# Building a Minibinder for the HicB-Family Antitoxin

## The chemical problem

This target asks a binder to do two different jobs at once. One part of its surface is a strand region rich in aromatic and nonpolar side chains, edged by a polar loop. The other is a helix with a leucine stripe flanked by acidic residues. A good partner needs greasy surface for the first, positive charge for the acids, and hydrogen-bonding groups for the loop between them.

The target is a type II toxin-antitoxin system HicB family antitoxin from the PVC group. The binder is an 86-residue minibinder. Everything here, structures and outcomes alike, is computed: no binder was made or tested, and every binding effect is a prediction.

Target sequence: MKLKITAQIHREGKWFVAFCPEFPEANGQGETVEECVQSLRDAIELLLEDRREDATRMMPKDTQVLDLA

Starting binder sequence: QFYYRVPSELVSKDDFLRFAREKRIKIPEEEQDATVDFAKLVAEGKASLSAEDGAEFYRRNGVEVIEAAISTLALLIKRFLRRLAQ

Here is the predicted structure of the unmutated complex.
């Protein structure tokens, strides 16, 4: 199963700025569209690392973890 | 809520920038010192990791930053301070 993640890109001066409605805490920026999109991907990865760490801290010790991807 | 407790003297610019590179987050040179200073205030409990506090911090220090990027910078700081606290 593949999740669809979208980037909404606009310009602010010399910068392209990316917003992702699926992950609103993450933003991308770059002087080109390609750089901007990659910046957003890297920010989303950072956010998912953070969310996974928070979820792991709250797990009971007898929790099973299965990868869905 | 308080994510971590770290003496602010452990927040070094070199270590922070190395962490940013590891996570592939680019920080414009003109923002780097201010971003490290903000991280120190957060480590001391004198600022929160909200986009509003970050934007106000940069504005008060005369540093131009893309406002939309502040959430990602706050997240990077959170992750860095957590690593230092482990």
């Amino acid at each position: 199963m593949k999740l669809k993640i979208t980037a909404q890109i606009h310009r602010e001066g010399k910068w392209f700025v990316a917003f992702c409605p699926e992950f609103p805490e993450a933003n991308g920026q770059g002087e080109t569209v390609e750089e901007c999109v990659q910046s957003l991907r890297d920010a989303i990865e950072l956010l998912l690392e953070d969310r996974r760490e928070d979820a792991t801290r709250m797990m009971p010790k007898d929790t099973q973890v299965l990868d869905l991807a | 809520q308080f994510y971590y407790r770290v003496p602010s003297e452990l927040v070094s610019k070199d270590d922070f920038l190395r962490f940013a590179r590891e996570k592939r987050i680019k920080i414009p040179e003109e923002e780097q010192d201010a971003t490290v200073d903000f991280a120190k205030l957060v480590a001391e409990g004198k600022a929160s990791l909200s986009a509003e506090d970050g934007a106000e911090f940069y504005r008060r220090n005369g540093v131009e930053v893309i406002e939309a990027a502040i959430s990602t910078l706050a997240l990077l700081i959170k992750r860095f301070l957590r690593r230092l606290a482990q």

On the target, Trp15, Val17, Ala18 and Phe19 lie in strands, Glu25, Ala26 and Asn27 form the loop, and Leu46, Leu47, Glu49, Asp50, Glu53 and Asp54 lie on the helix. The binder meets them with its helix 1, the loop just after it, and its helix 4 with the loop leading in.

## Ile66→Phe + Ser71→Pro

Is binding to the target preserved in the Ile66→Phe + Ser71→Pro variant?

Yes, it is predicted to be essentially preserved, and the starting design stays the best design so far. Binder residue 66 sits in the loop before helix 4, where Ile packs against target Trp15, Val17 and Gln29. Phe keeps those contacts and adds Glu12. On helix 4, Pro71 touches Glu25 just as Ser71 does. Nearby, binder Thr72 gains hydrogen bonds to Glu25 and Asn27, while Ala68 loses its backbone hydrogen bond to Asn27. These gains and losses may roughly cancel.

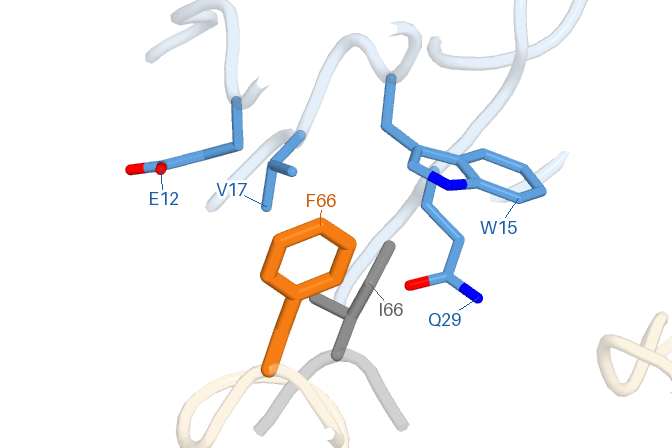
Ile66→Phe with target Glu12, Trp15, Val17 and Gln29; the old side chain is gray, the new one orange and the target's residues blue. The close-ups each come from a single predicted structure, whose polar contacts are dashed; a bond that most other predictions lack is treated as absent in the text.

## Tyr4→Glu + Lys26→Pro + Ile66→Leu

How does binding shift, if at all, with the Tyr4→Glu + Lys26→Pro + Ile66→Leu variant?

It is predicted to shift upward, and all three replacements carry forward. Residue 4, in a loop, has no steady target contact either way. In the loop after helix 1, Lys26 gives up a salt bridge with target Glu35, and Pro26 packs on Ser39 instead. Leu66 trades contact with Val17 for Glu12, keeping Trp15 and Gln29. Binder Ser71 also gains hydrogen bonds to Glu25's backbone and to Asn27, which may help, but nothing here separates the three replacements.

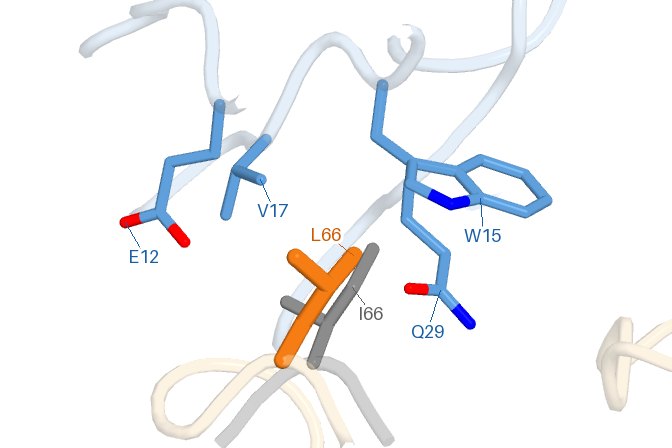
Ile66→Leu with target Glu12, Trp15, Val17 and Gln29.

## Ile25→Ala + Leu66→Trp

Will Ile25→Ala + Leu66→Trp let the binder engage the target more strongly?

No, less strongly, by prediction, so neither replacement is kept. Ile25, in the loop after helix 1, packs on target Asp42, Ala43 and Leu46; Ala25 has no steady contact, probably because it is too small to fill that space. Trp66 touches Glu12 and Val17 but loses Trp15 and Gln29. Binder Pro28 also leaves Trp15, and Ser71 swaps its hydrogen bonds for packing on Glu25. The share due to each replacement is unknown.

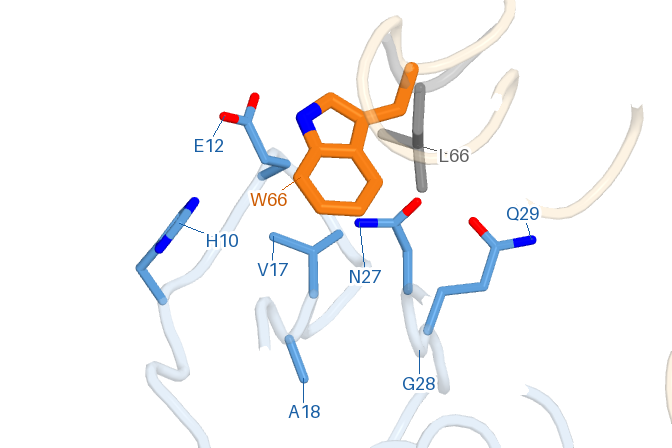
Leu66→Trp with target His10, Glu12, Val17, Ala18, Asn27, Gly28 and Gln29.

## Lys23→Trp + Arg24→Leu + Arg82→His

Does the Lys23→Trp + Arg24→Leu + Arg82→His variant gain or lose affinity compared with the best design so far?

It is predicted to lose a great deal of affinity, and the best design so far stands. Lys23, on helix 1, packs on target Leu46 and pairs with Glu49; Trp23 packs on Glu45, Leu46 and Glu49 without the salt bridge. In the next loop, Leu24 still packs on Asp42, as Arg24 does. On helix 4, Arg82 has salt bridges with Asp50 and Asp54, whereas His82 only grazes Arg57. The likely common problem is positive charge removed from an acidic surface.

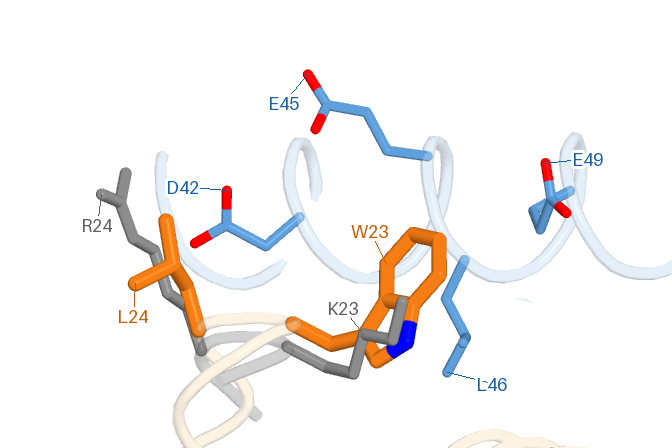
Lys23→Trp and Arg24→Leu with target Asp42, Glu45, Leu46 and Glu49.

## Leu75→Tyr + Lys78→Ser

How is the thermodynamic favourability of binding affected by Leu75→Tyr + Lys78→Ser?

It is predicted to go down sharply, and both replacements are dropped. Both positions are on helix 4. Leu75 packs on target Leu46, Leu47 and Asp50, while Lys78 packs on Asp50 and forms salt bridges with Asp50 and Asp54. For the variant, the model settles on no reliable placement, so its new contacts can't be read. Ser78 carries no charge to answer the two aspartates, which may be part of the loss; the effect of Tyr75 remains unseparated.

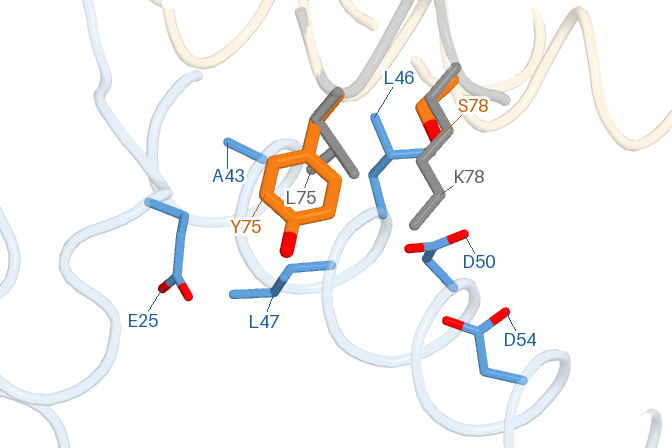
Leu75→Tyr and Lys78→Ser with target Glu25, Ala43, Leu46, Leu47, Asp50 and Asp54.

## Arg24→Tyr + Leu66→Phe + Leu76→Arg

True or false: Arg24→Tyr + Leu66→Phe + Leu76→Arg makes the binder a weaker binder of the target.

True: it is predicted to become much weaker, and the best design so far is unchanged. Before replacement, Arg24 packs on target Asp42, Leu66 on Glu12, Trp15 and Gln29, and Leu76, on helix 4, on Leu46. Afterward the predicted pose is too uncertain to assign contacts. Placing a charged Arg76 where a leucine meets Leu46 is a plausible cost, but the three replacements come together and none can be blamed alone.

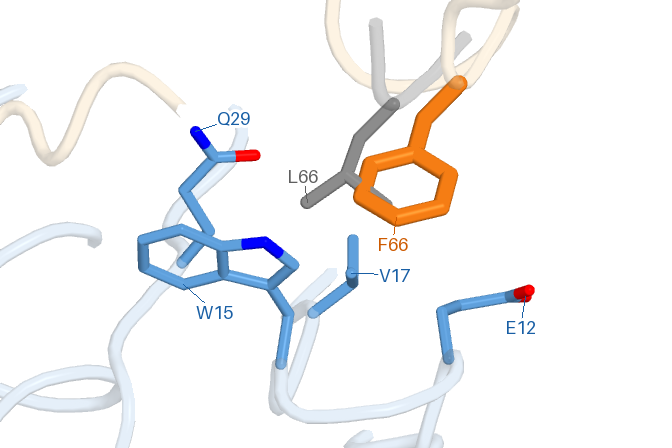
Leu66→Phe with target Glu12, Trp15, Val17 and Gln29.

## Ala69→Met + Leu73→Tyr

Is binding to the target preserved in the Ala69→Met + Leu73→Tyr variant?

Preserved and improved, according to the prediction; both replacements carry forward. On helix 4, Ala69 has only a faint touch on target Asn27 and Gln29, while Met69 packs on Asn27, Gly28 and Gln29. One turn along, Leu73 has no steady contact, and Tyr73 forms a hydrogen bond to Gln29. Ala68 now packs on Phe19 and Asn27, and Thr72 gains a hydrogen bond to Glu25's backbone. Larger side chains probably help by reaching a surface the smaller contacts left open.

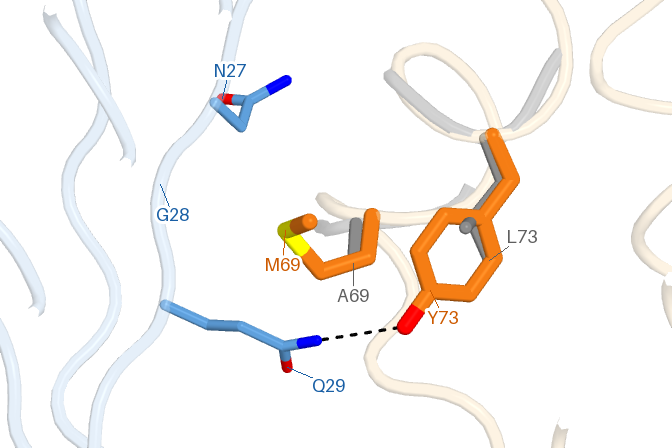
Ala69→Met and Leu73→Tyr with target Asn27, Gly28 and Gln29.

## Ser12→Thr + Phe19→Val + Ala68→Pro + Arg79→Ala

How does binding shift, if at all, with the Ser12→Thr + Phe19→Val + Ala68→Pro + Arg79→Ala variant?

It is predicted to shift upward, and all four replacements carry forward. Residues 12, in a loop, and 19, on helix 1, have no steady target contact before or after. On helix 4, Pro68 keeps Ala68's backbone hydrogen bond to target Asn27 and its packing there, but exchanges Phe19 for Val17. Ala79 gives up Arg79's packing on Leu46, Glu49 and Asp50 and its salt bridges with Asp50 and Glu53. Binder Ser71 and Leu75 gain packing on Glu25, yet Glu4 loses a salt bridge with Arg57 and Leu76 leaves Leu46. The contacts don't explain the improvement.

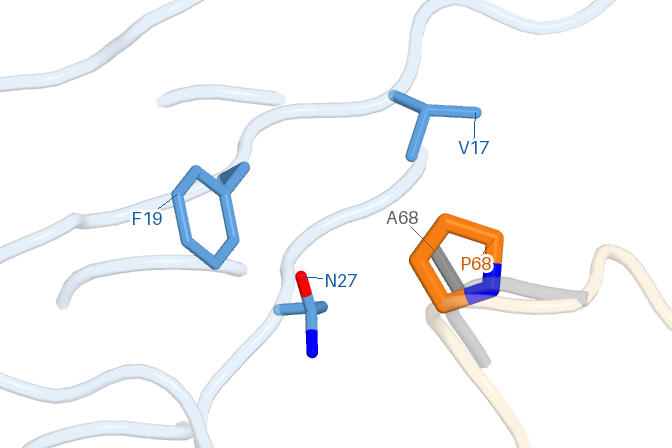
Ala68→Pro with target Val17, Phe19 and Asn27.

## Lys23→Glu + Thr72→Ile + Leu75→Arg + Lys78→Pro

Will Lys23→Glu + Thr72→Ile + Leu75→Arg + Lys78→Pro let the binder engage the target more strongly?

No, far less strongly, by prediction, and none of the four is kept. In the best design so far, Lys23 pairs with target Glu49 and Lys78 with Asp50 and Asp54. Thr72 hydrogen-bonds to the backbones of Glu25 and Asn27, and Leu75 packs on Glu25, Leu46, Leu47 and Asp50. The variant has no dependable pose. Glu23 would set negative charge near Glu49, a likely source of repulsion, though the four effects can't be divided.

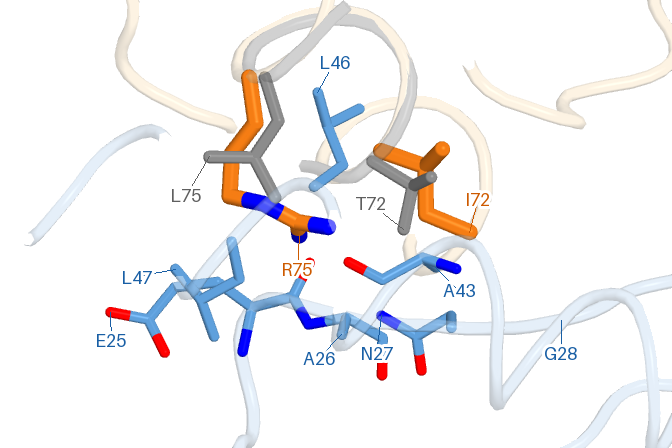
Leu75→Arg and Thr72→Ile, laid onto the earlier design's pose, with target Glu25, Ala26, Asn27, Gly28, Ala43, Leu46 and Leu47.

## Arg24→Tyr + Pro28→Gly

Does the Arg24→Tyr + Pro28→Gly variant gain or lose affinity compared with the best design so far?

It is predicted to lose affinity, so both replacements are set aside. Both sites are in the loop region after helix 1. Arg24 packs on target Asp42 and forms a salt bridge with it; Tyr24 keeps only the packing. Pro28 packs on Trp15, whereas Gly28, with no side chain to offer, has no steady contact. Leu66 gains Gln29 and Pro68 gains Phe19, but Thr72 loses a hydrogen bond to Glu25's backbone and Leu75 leaves Glu25. Lost charge pairing may contribute.

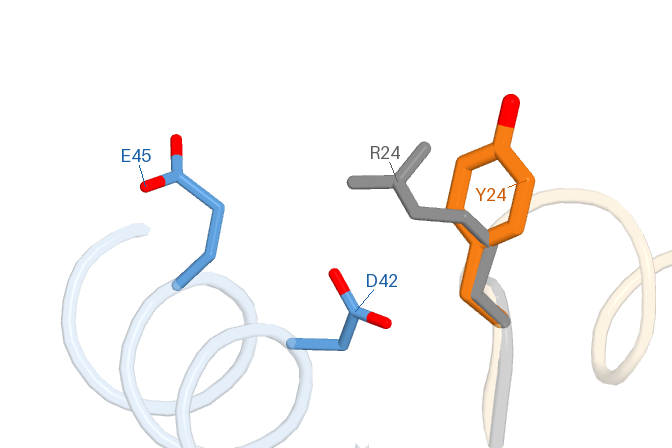
Arg24→Tyr with target Asp42 and Glu45.

## Pro68→Val + Ser71→Leu + Thr72→Val + Lys78→Arg

How is the thermodynamic favourability of binding affected by Pro68→Val + Ser71→Leu + Thr72→Val + Lys78→Arg?

It is predicted to go down sharply, and the best design so far stands. All four sites are on helix 4. Pro68 packs on target Val17 and Asn27, with a backbone hydrogen bond to Asn27. Ser71 and Thr72 both hydrogen-bond around Glu25 and Asn27, and Lys78 pairs with Asp50 and Asp54. No trustworthy pose emerges for the variant. Leu71 and Val72 have side chains that cannot hydrogen-bond, a probable cost. Arg78 keeps the positive charge, so lost charge doesn't account for this result.

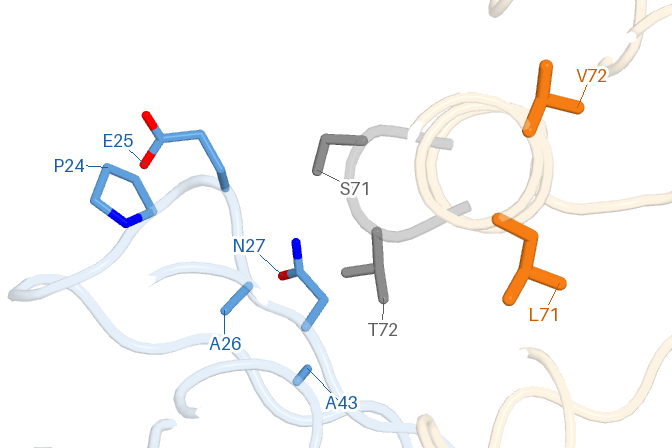
Thr72→Val and Ser71→Leu, laid onto the earlier design's pose, with target Pro24, Glu25, Ala26, Asn27 and Ala43.

## Pro26→Lys + Pro68→Ala + Met69→Ala

True or false: Pro26→Lys + Pro68→Ala + Met69→Ala makes the binder a weaker binder of the target.

True: it is predicted to become much weaker, and none of the replacements is kept. Pro26 packs on target Ser39 and has a backbone hydrogen bond to Gln29; Lys26 holds neither. Ala68 keeps Asn27 packing but loses Val17 and the backbone hydrogen bond. Met69 packs on Asn27, Gly28 and Gln29, while Ala69 scarcely meets Gln29. Ile25 also loses Ala43, and Ser71 loses its contacts with Glu25. Reduced nonpolar coverage is a likely factor, shared among the sites.

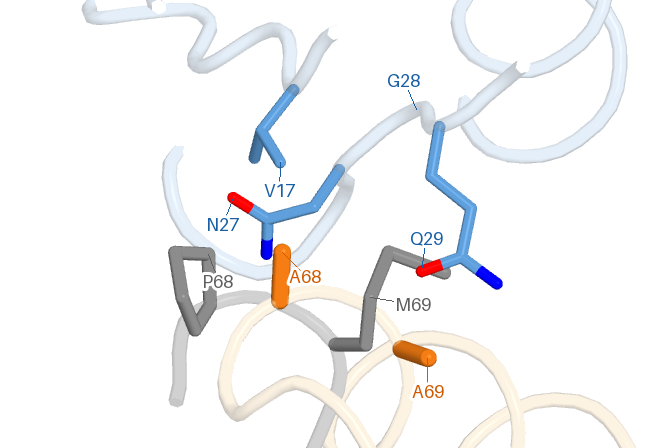
Pro68→Ala and Met69→Ala with target Val17, Asn27, Gly28 and Gln29.

## Pro28→Met + Leu66→Trp

Is binding to the target preserved in the Pro28→Met + Leu66→Trp variant?

Preserved and improved, by prediction, and both replacements carry forward. Met28 keeps Pro28's packing on target Trp15 and adds Gln29. Leu66 packs on Glu12, Trp15 and Val17; Trp66 leaves Trp15 but spreads over His10, Glu12, Val17, Ala18, Phe19 and Asn27. Pro26 gains Trp15 and Gln29, while Pro68 shifts from Val17 and Asn27 to Phe19, and Met69 leaves Gly28. A large aromatic side chain probably suits this nonpolar strand surface. The same Trp66 accompanied a loss when paired with Ile25→Ala, so its surroundings matter.

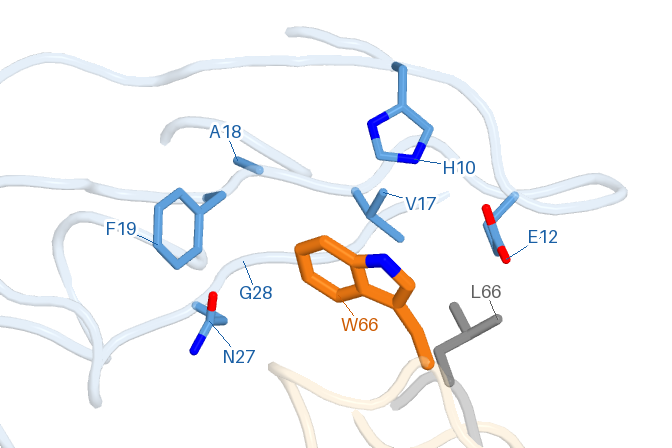
Leu66→Trp with target His10, Glu12, Val17, Ala18, Phe19, Asn27 and Gly28.

## Ser71→Pro + Arg82→Tyr

How does binding shift, if at all, with the Ser71→Pro + Arg82→Tyr variant?

It is predicted to shift downward, and the best design so far is unchanged. Pro71 packs on target Glu25, as Ser71 does. Arg82 has salt bridges with Asp50 and Asp54 and packs on Glu53; Tyr82 keeps that packing and adds a hydrogen bond to Glu53, but loses both salt bridges. Phe2 gains Arg57, while Pro26 leaves Trp15 and Trp66 leaves His10 and Ala18. One hydrogen bond may not repay two lost charge pairs.

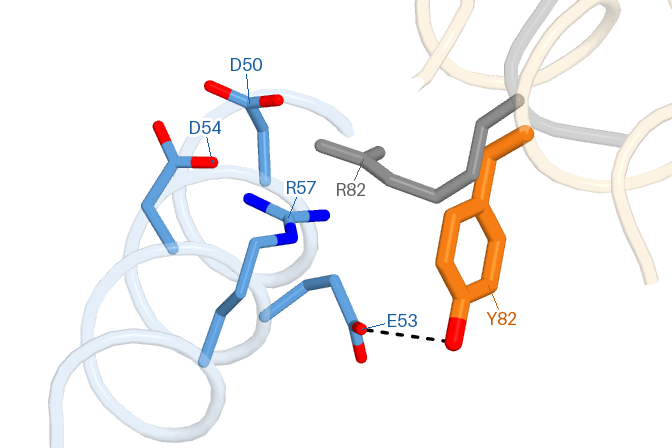
Arg82→Tyr with target Asp50, Glu53, Asp54 and Arg57.

## Ile27→Tyr + Pro68→Tyr + Ser71→Tyr

Will Ile27→Tyr + Pro68→Tyr + Ser71→Tyr let the binder engage the target more strongly?

No, far less strongly, by prediction; all three are dropped. Residue 27, in the loop after helix 1, makes only marginal contact either way. Tyr68 keeps the backbone hydrogen bond to target Asn27 and packs on Val17, Phe19 and Asn27, more than Pro68 manages. Tyr71 packs on Glu25, as before. Elsewhere, Pro26 loses Trp15, and Trp66 loses Ala18 and Phe19. The added bulk may crowd its neighbours, but the contacts don't fully explain so large a drop.

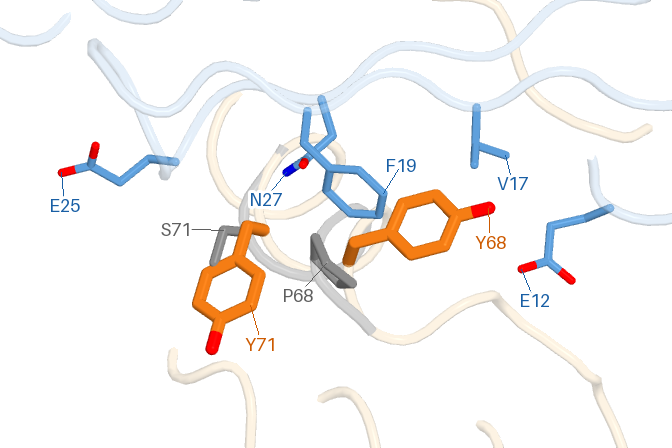
Pro68→Tyr and Ser71→Tyr with target Glu12, Val17, Phe19, Glu25 and Asn27.

## Glu31→Tyr + Thr72→Val

Does the Glu31→Tyr + Thr72→Val variant gain or lose affinity compared with the best design so far?

It is predicted to lose a great deal of affinity, and neither replacement is kept. Glu31, on helix 2, barely reaches target Gln29, and Tyr31 has no steady contact. Thr72 makes several hydrogen bonds to Glu25 and Asn27; Val72 packs on Ala26, Asn27 and Ala43 instead. Ser71 gains a hydrogen bond to Glu25's backbone, but Pro26 loses its own to Gln29. Packing probably doesn't repay the polar contacts lost at residue 72.

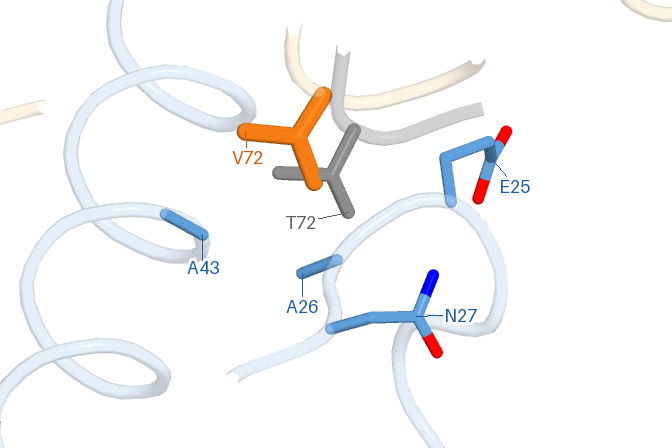
Thr72→Val with target Glu25, Ala26, Asn27 and Ala43.

## The final design

The overall best is the design that carries Pro28→Met + Leu66→Trp on top of the earlier kept replacements. It is predicted to bind far better than the starting design, with a confident modelled interface.

Final binder sequence: QFYERVPSELVTKDDFLRVAREKRIPIMEEEQDATVDFAKLVAEGKASLSAEDGAEFYRRNGVEVWEPMISTYALLIKAFLRRLAQ

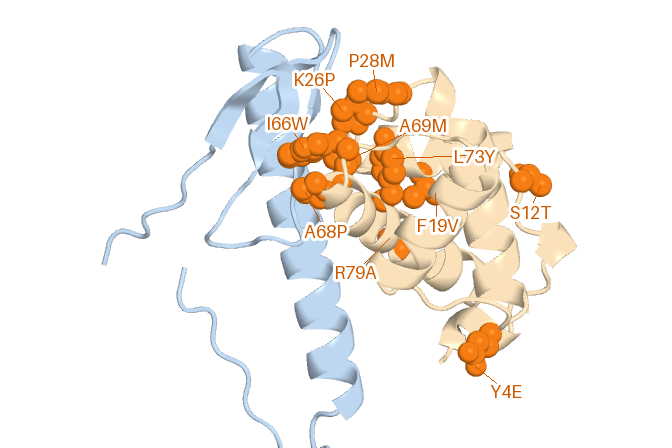
The whole final complex, with the target pale blue, the binder pale orange and the side chains that differ from the start shown as orange spheres.

## What this target wants from a binder

Against the acidic helix, the predictions favor positive charge at binder residues 23, 24 and 82, and lysine at 78. Every variant that replaces one of these falls, though always alongside other changes. Arg78 falls too, so charge alone may not be enough there. Arg79 appears dispensable, since Ala79 arrives in an improved variant.

Between those charges, residues 25 and 75 favor nonpolar side chains, Ile and Leu, that reach target Leu46. Avoid shrinking the first, or putting Tyr or Arg at the second.

At the Glu25–Asn27 loop, Thr72 is best kept for its hydrogen bonds: Ile and Val both accompany large losses. Ser71 also looks worth keeping; Pro is neutral in one pairing and part of a loss in another, while Leu and Tyr appear only in large losses.

Along the strands and the neighbouring loop, the favored set is Pro26, Met28, Trp66, Pro68 and Met69, with Tyr73 reaching Gln29. Trp66 is favored alongside Met28 and an intact Ile25, not in every setting. Val, Ala and Tyr at residue 68 all come with large losses, so added contact there is no guarantee of better binding.